The target was a protein from Alphaproteobacteria that contains an aspartyl/asparaginyl/proline hydroxylase domain. The sequence used may represent just one domain of it.

Target sequence: MRNFLRIASGVNVVPVLTALAAKPGLWNADTLRTAHPQSPHSQADDILVFFNSIPADPLDIVDDIQTQPFPAWSELPQLRPLIFDLMRLTEASQLGRVIISRLAPGARIAPHVDEGAPATFYQRYQVALQSHPGALFRIGDETVNFASGDAYWINNRAEHEVINNSNDERIALVIDMRLA

The site had two parts. One ran from I54 into a helix bearing P58, L59, I61 and V62, a nonpolar surface flanked by the acidic D57 and D63. The other was a loop stretch from A29 to Q38.

The starting design was a 93-residue minibinder: SRARRLLEKARIYSERNPMDLDIIRGSDTQYLEVFLKIFTFLLNALEEEAAKTDDEELAEELRELAEEFQDIVDNIEEELERQAAEAEEADGQ

Binder helix 1 lay along target L59 and V62, with R2 and K9 forming salt bridges to target D57 and D63. Helix 3 reached from target T31, L32 and H36 across to I54, P58 and I61. All structures and binding outcomes here were computed, and none was measured. Each step applied mutations to the binder and was compared with the running best.

Step 1, R2K/T29S/F41M, was predicted to strengthen binding. K2 lost the salt bridge to target D57, and position 29 had no lasting contact in either form. M41 kept target P58 but gave up the phenylalanine's contacts with I54 and P55. Elsewhere, binder K37 reached target I54, I38 reached I61, and Q30 gained a hydrogen bond to the T31 backbone, while L6 left P58 and K9 left L59. A flexible methionine may have let helix 3 settle differently, though no mutation was tested alone. All three were carried forward.

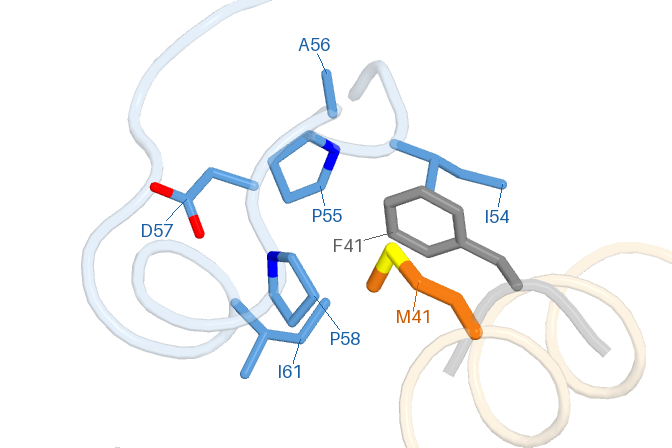
F41M beside target I54 through P58 and I61, with the old side chain gray, the new one orange and target residues blue. Here and below, any dashes link polar atoms that lie close in one sampled model; the text counts only contacts that most of the models share.

In step 2, L6K/S27H was predicted to bind far more weakly. Binder L6 had rested on target L59, and S27 had grazed A35, H36 and P37. The variant could not be placed with confidence, so its contacts were unknown. Putting a charge where two leucines had met was a plausible cost, as was crowding the loop. Both mutations were dropped.

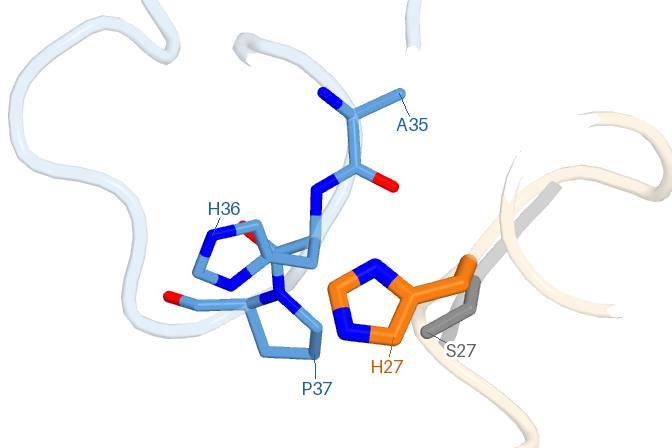
S27H near target A35, H36 and P37, with the variant overlaid on the earlier design's pose.

Step 3 tried L6V/K9I/V34A, which was predicted to weaken binding greatly. The shorter V6 hardly reached target L59, and A34 only brushed L32, against which the valine had packed. I9 touched L59 and V62 but could not keep the salt bridge to D63. Its added nonpolar contact apparently did not offset these losses, and the running best stood.

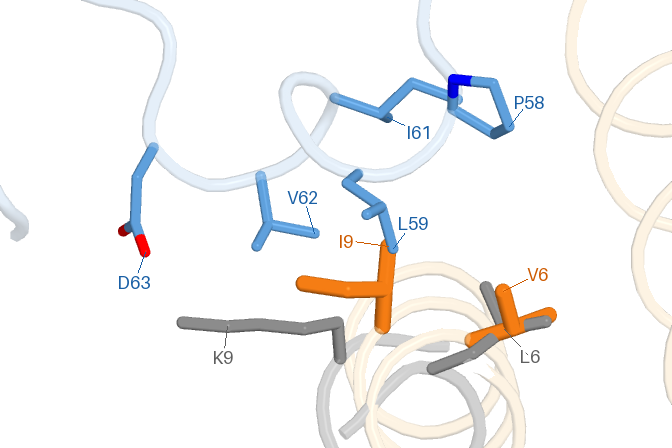
K9I and L6V with target P58, L59, I61, V62 and D63.

R5V/Q30L, in step 4, was predicted to bind much more weakly, and no reliable pose emerged. Binder R5 had lain against target L59, while Q30 had hydrogen-bonded to T31 and to the backbone of A29 and T31. Valine has less reach than arginine, and a leucine side chain cannot form hydrogen bonds, so either mutation could have contributed. Neither was kept.

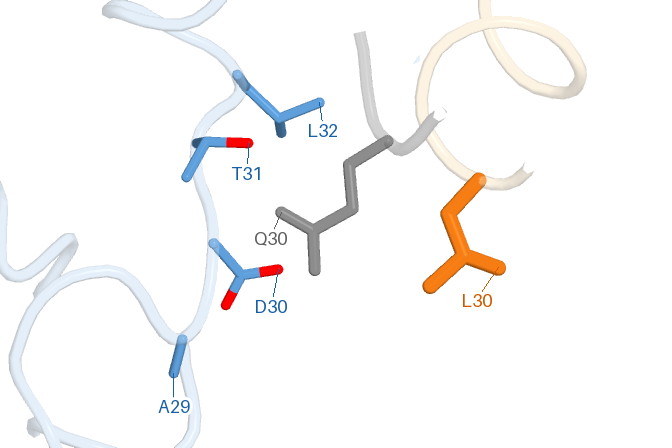
Q30L beside target A29, D30, T31 and L32.

With L6N/I12F in step 5, binding was predicted to weaken sharply. The mutations replaced nonpolar contacts with target L59 and V62, and the resulting placement was uncertain. Asparagine is a poor partner for leucine, and phenylalanine may have been too large at position 12. The pair was set aside.

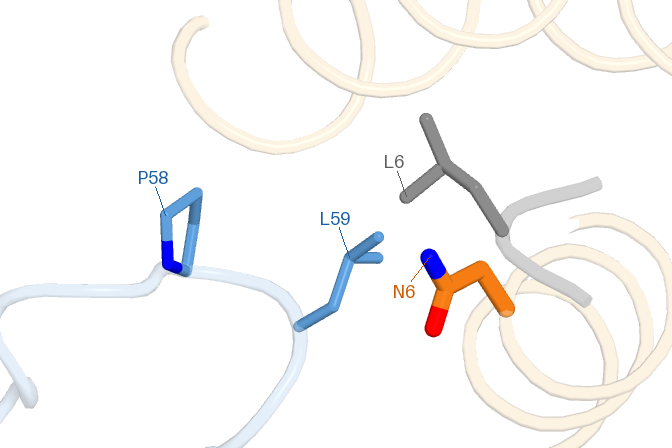
L6N with target P58 and L59.

Step 6 made the single mutation A45V, which was predicted to weaken binding severely. V45 touched target P58 just as the alanine had, and binder R16 gained a hydrogen bond to the V62 backbone, so the contacts did not explain the result. The extra bulk may have fitted poorly, or the beta-branched valine may have strained helix 3. A45 stayed.

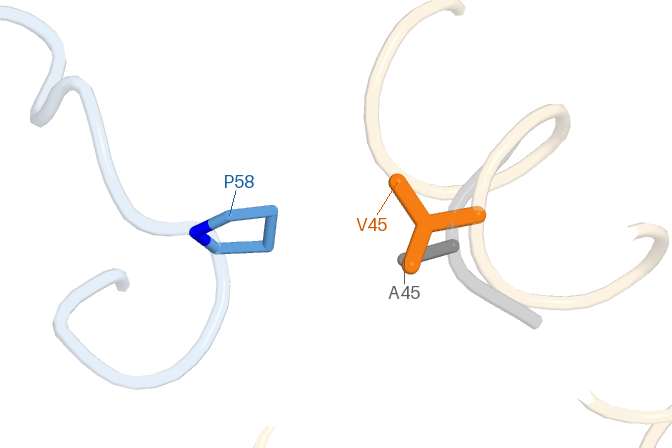
A45V next to target P58.

In step 7, L6D/Y13F/I38F was predicted to bind far more weakly and gave no dependable pose. Binder L6 had contacted target L59, Y13 had covered I61 and V62, and I38 had sat on I54 and I61. Aspartate brought a negative charge toward a nonpolar surface with acidic neighbors, and a ring at 38 may have crowded the isoleucines. The effects could not be separated, and the set was discarded.

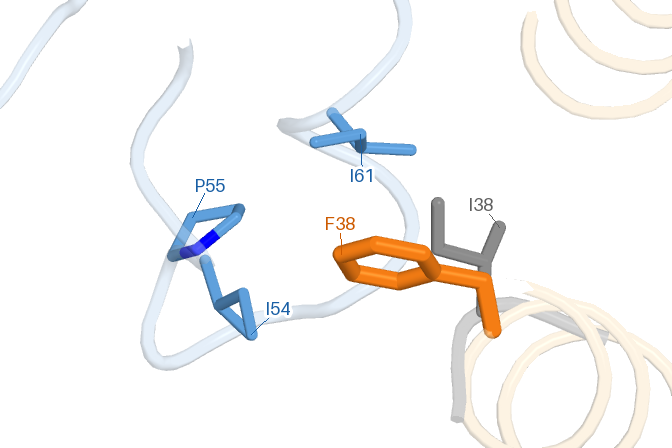
I38F with target I54, P55 and I61.

The K2R/A45L variant of step 8 was also predicted to bind much more weakly, with its position on the target unresolved. Binder K2 had only skimmed target L59, and A45 had lain against P58. Since the starting design had accommodated R2, and enlarging residue 45 had already been costly, the leucine was the likelier cause. The running best was unchanged.

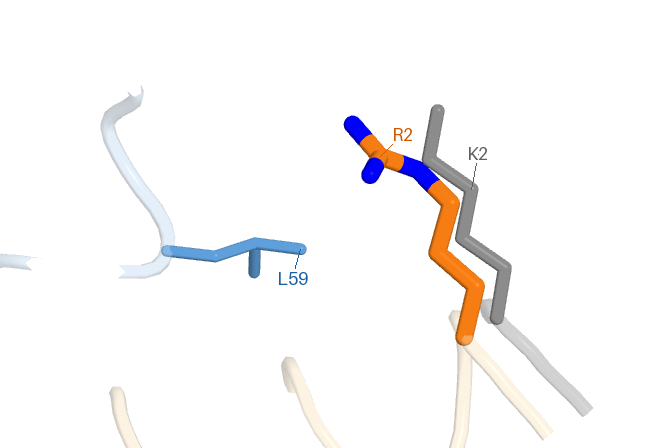
K2R near target L59.

Step 9, I38T alone, was predicted to weaken binding by a wide margin. Threonine kept the contact with target I61 but no longer reached I54. On helix 1, K9 also lost its salt bridge to target D63, and Y13 came away from V62. This suggested that a full-sized nonpolar side chain at 38 helped seat both helices, and I38 was retained.

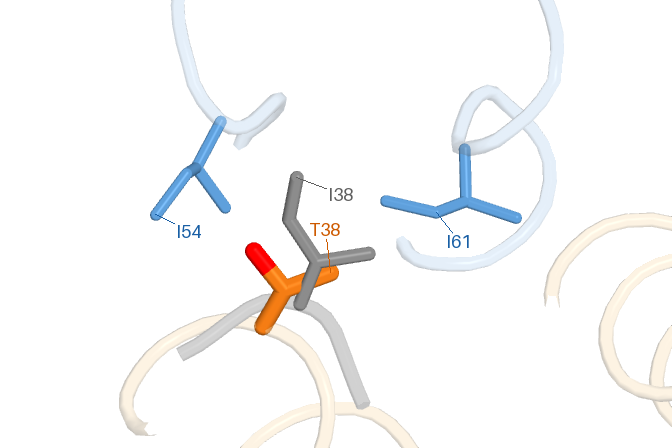
I38T with target I54 and I61.

For S27Q/A45L, in step 10, far weaker binding was predicted. Larger side chains replaced the serine near target A35, H36 and P37 and the alanine against P58, and no trustworthy pose was found. The result again fitted a shortage of room at 45, although the glutamine could have shared the blame. Neither mutation went forward.

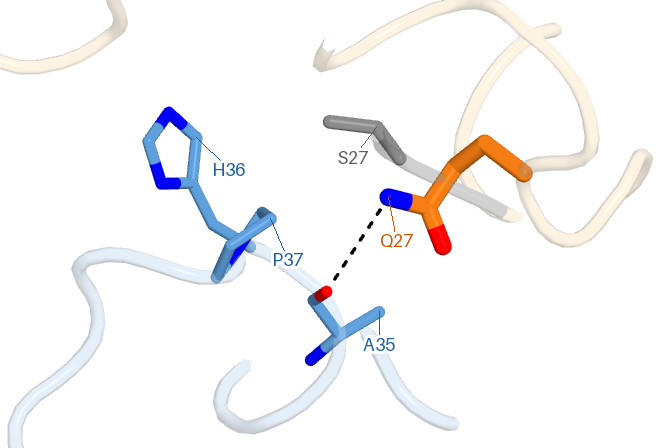
S27Q beside target A35, H36 and P37.

Step 11 tested Q30T, which was predicted to bind more weakly. The threonine made only slight contact with target T31, and the glutamine's hydrogen bonds to A29 and T31 disappeared. Binder Y31 picked up a contact with target A35. Polarity alone was apparently not enough at 30, where glutamine's length and amide group let it reach the loop. Q30 remained.

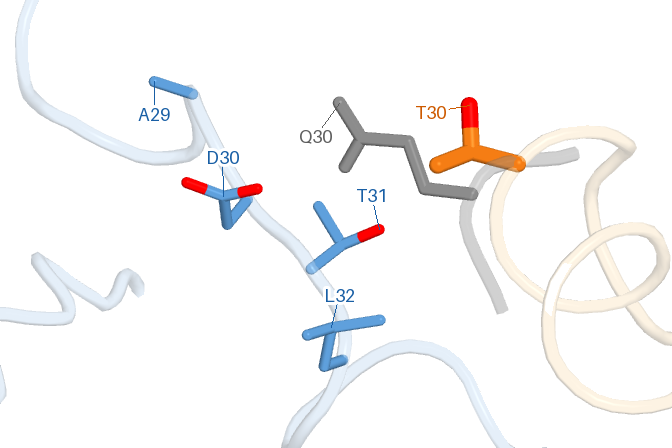
Q30T with target A29, D30, T31 and L32.

In step 12, S27V/D28T/V34L was predicted to weaken binding. V27 settled on target P37 and L34 kept L32, but T28 lost the aspartate's hydrogen bond to T31 and its contact with A35. Binder Q30 also lost its bonds to T31, and P18 and I23 met target H36 in place of Y31. The rearranged contacts seemed a poor exchange for the hydrogen bonds around T31, and the variant was not adopted.

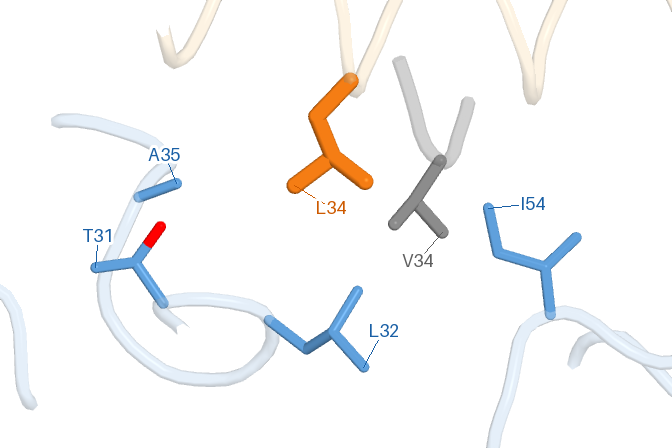
V34L with target T31, L32, A35 and I54.

L6Y/I38R, in step 13, was predicted to bind far more weakly, and its pose was in doubt. Both residues had been aliphatic partners for the target, L6 for L59 and I38 for I54 and I61. Arginine probably brought a charge into that nonpolar patch, and tyrosine may have been too bulky. Both were dropped.

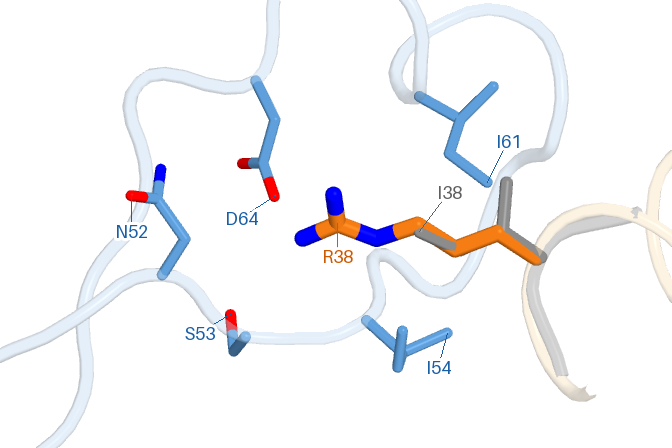
I38R with target N52, S53, I54, I61 and D64.

Step 14 introduced L42F, which was predicted to strengthen binding. The leucine had touched only target I61, whereas the phenylalanine spanned P58 and I61. Neighboring M41 also gained a contact with target A56. Aromatic rings often pack well against proline, and this one probably filled space that leucine had left open. The variant became the running best.

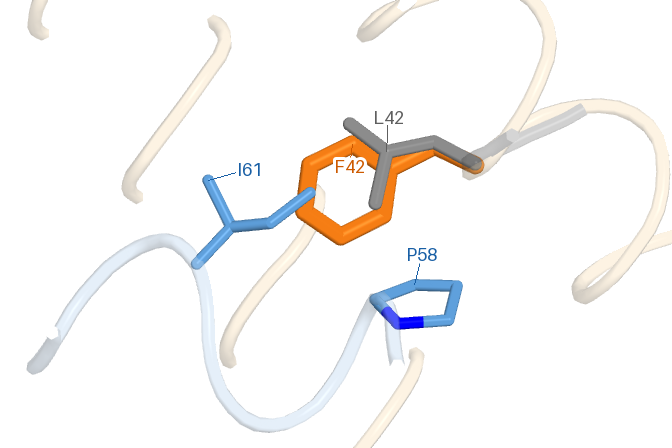
L42F with target P58 and I61.

In step 15, K2R/Y13F was predicted to bind more tightly. R2 kept the lysine's contact with target L59 and restored the salt bridge to D57. F13 stayed on target I61 but left V62, and binder Q30 lost one hydrogen bond to T31 while keeping those to the backbone. The salt bridge was a plausible source of the gain, as was removing a hydroxyl from a nonpolar contact, but neither was isolated. Both mutations were kept.

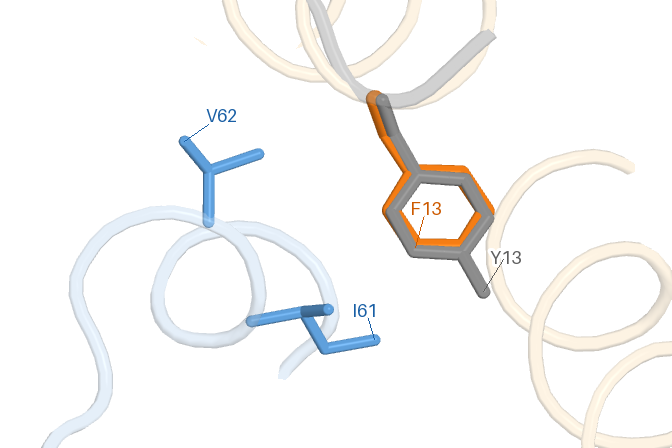
Y13F with target I61 and V62.

This variant was the best overall. It differed from the start by Y13F/T29S/F41M/L42F, had a confidently modelled interface, and was predicted to bind far more tightly than the starting design.

Final sequence: SRARRLLEKARIFSERNPMDLDIIRGSDSQYLEVFLKIFTMFLNALEEEAAKTDDEELAEELRELAEEFQDIVDNIEEELERQAAEAEEADGQ

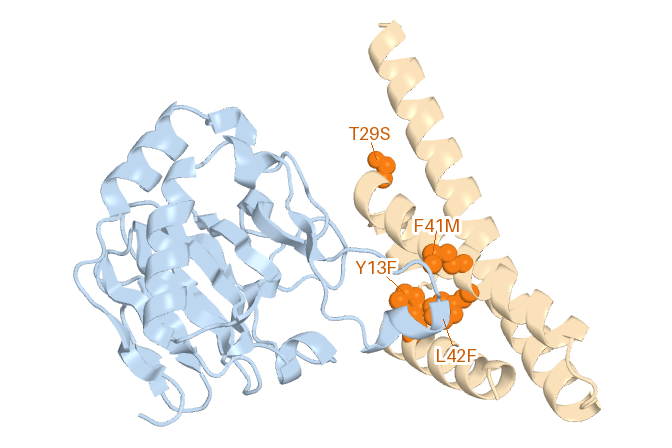
The whole final complex, with the target pale blue, the binder pale orange and side chains that differ from the start as orange spheres.

The predictions favored a closely fitted nonpolar cover over target I54, P58 and I61, supplied by binder F13, I38, M41 and F42. The clearest evidence came from single mutations, which favored phenylalanine over leucine at 42, isoleucine over threonine at 38, and alanine over valine at 45. Along helix 1, the best design placed R5 and L6 on target L59 and I12 on V62, with the positive R2 and K9 paired to D57 and D63. At the target's loop, the predictions favored long, polar Q30 for bonding to the A29 and T31 backbone, supported by D28 at T31 and Y31 on H36.

They argued against enlarging residue 45, putting threonine at 38, or shortening Q30. Every variant that replaced L6 or S27, removed the charge at 9, or put a bulkier residue at 38 was also predicted to bind more weakly, though those cautions were less certain because other mutations always came with them.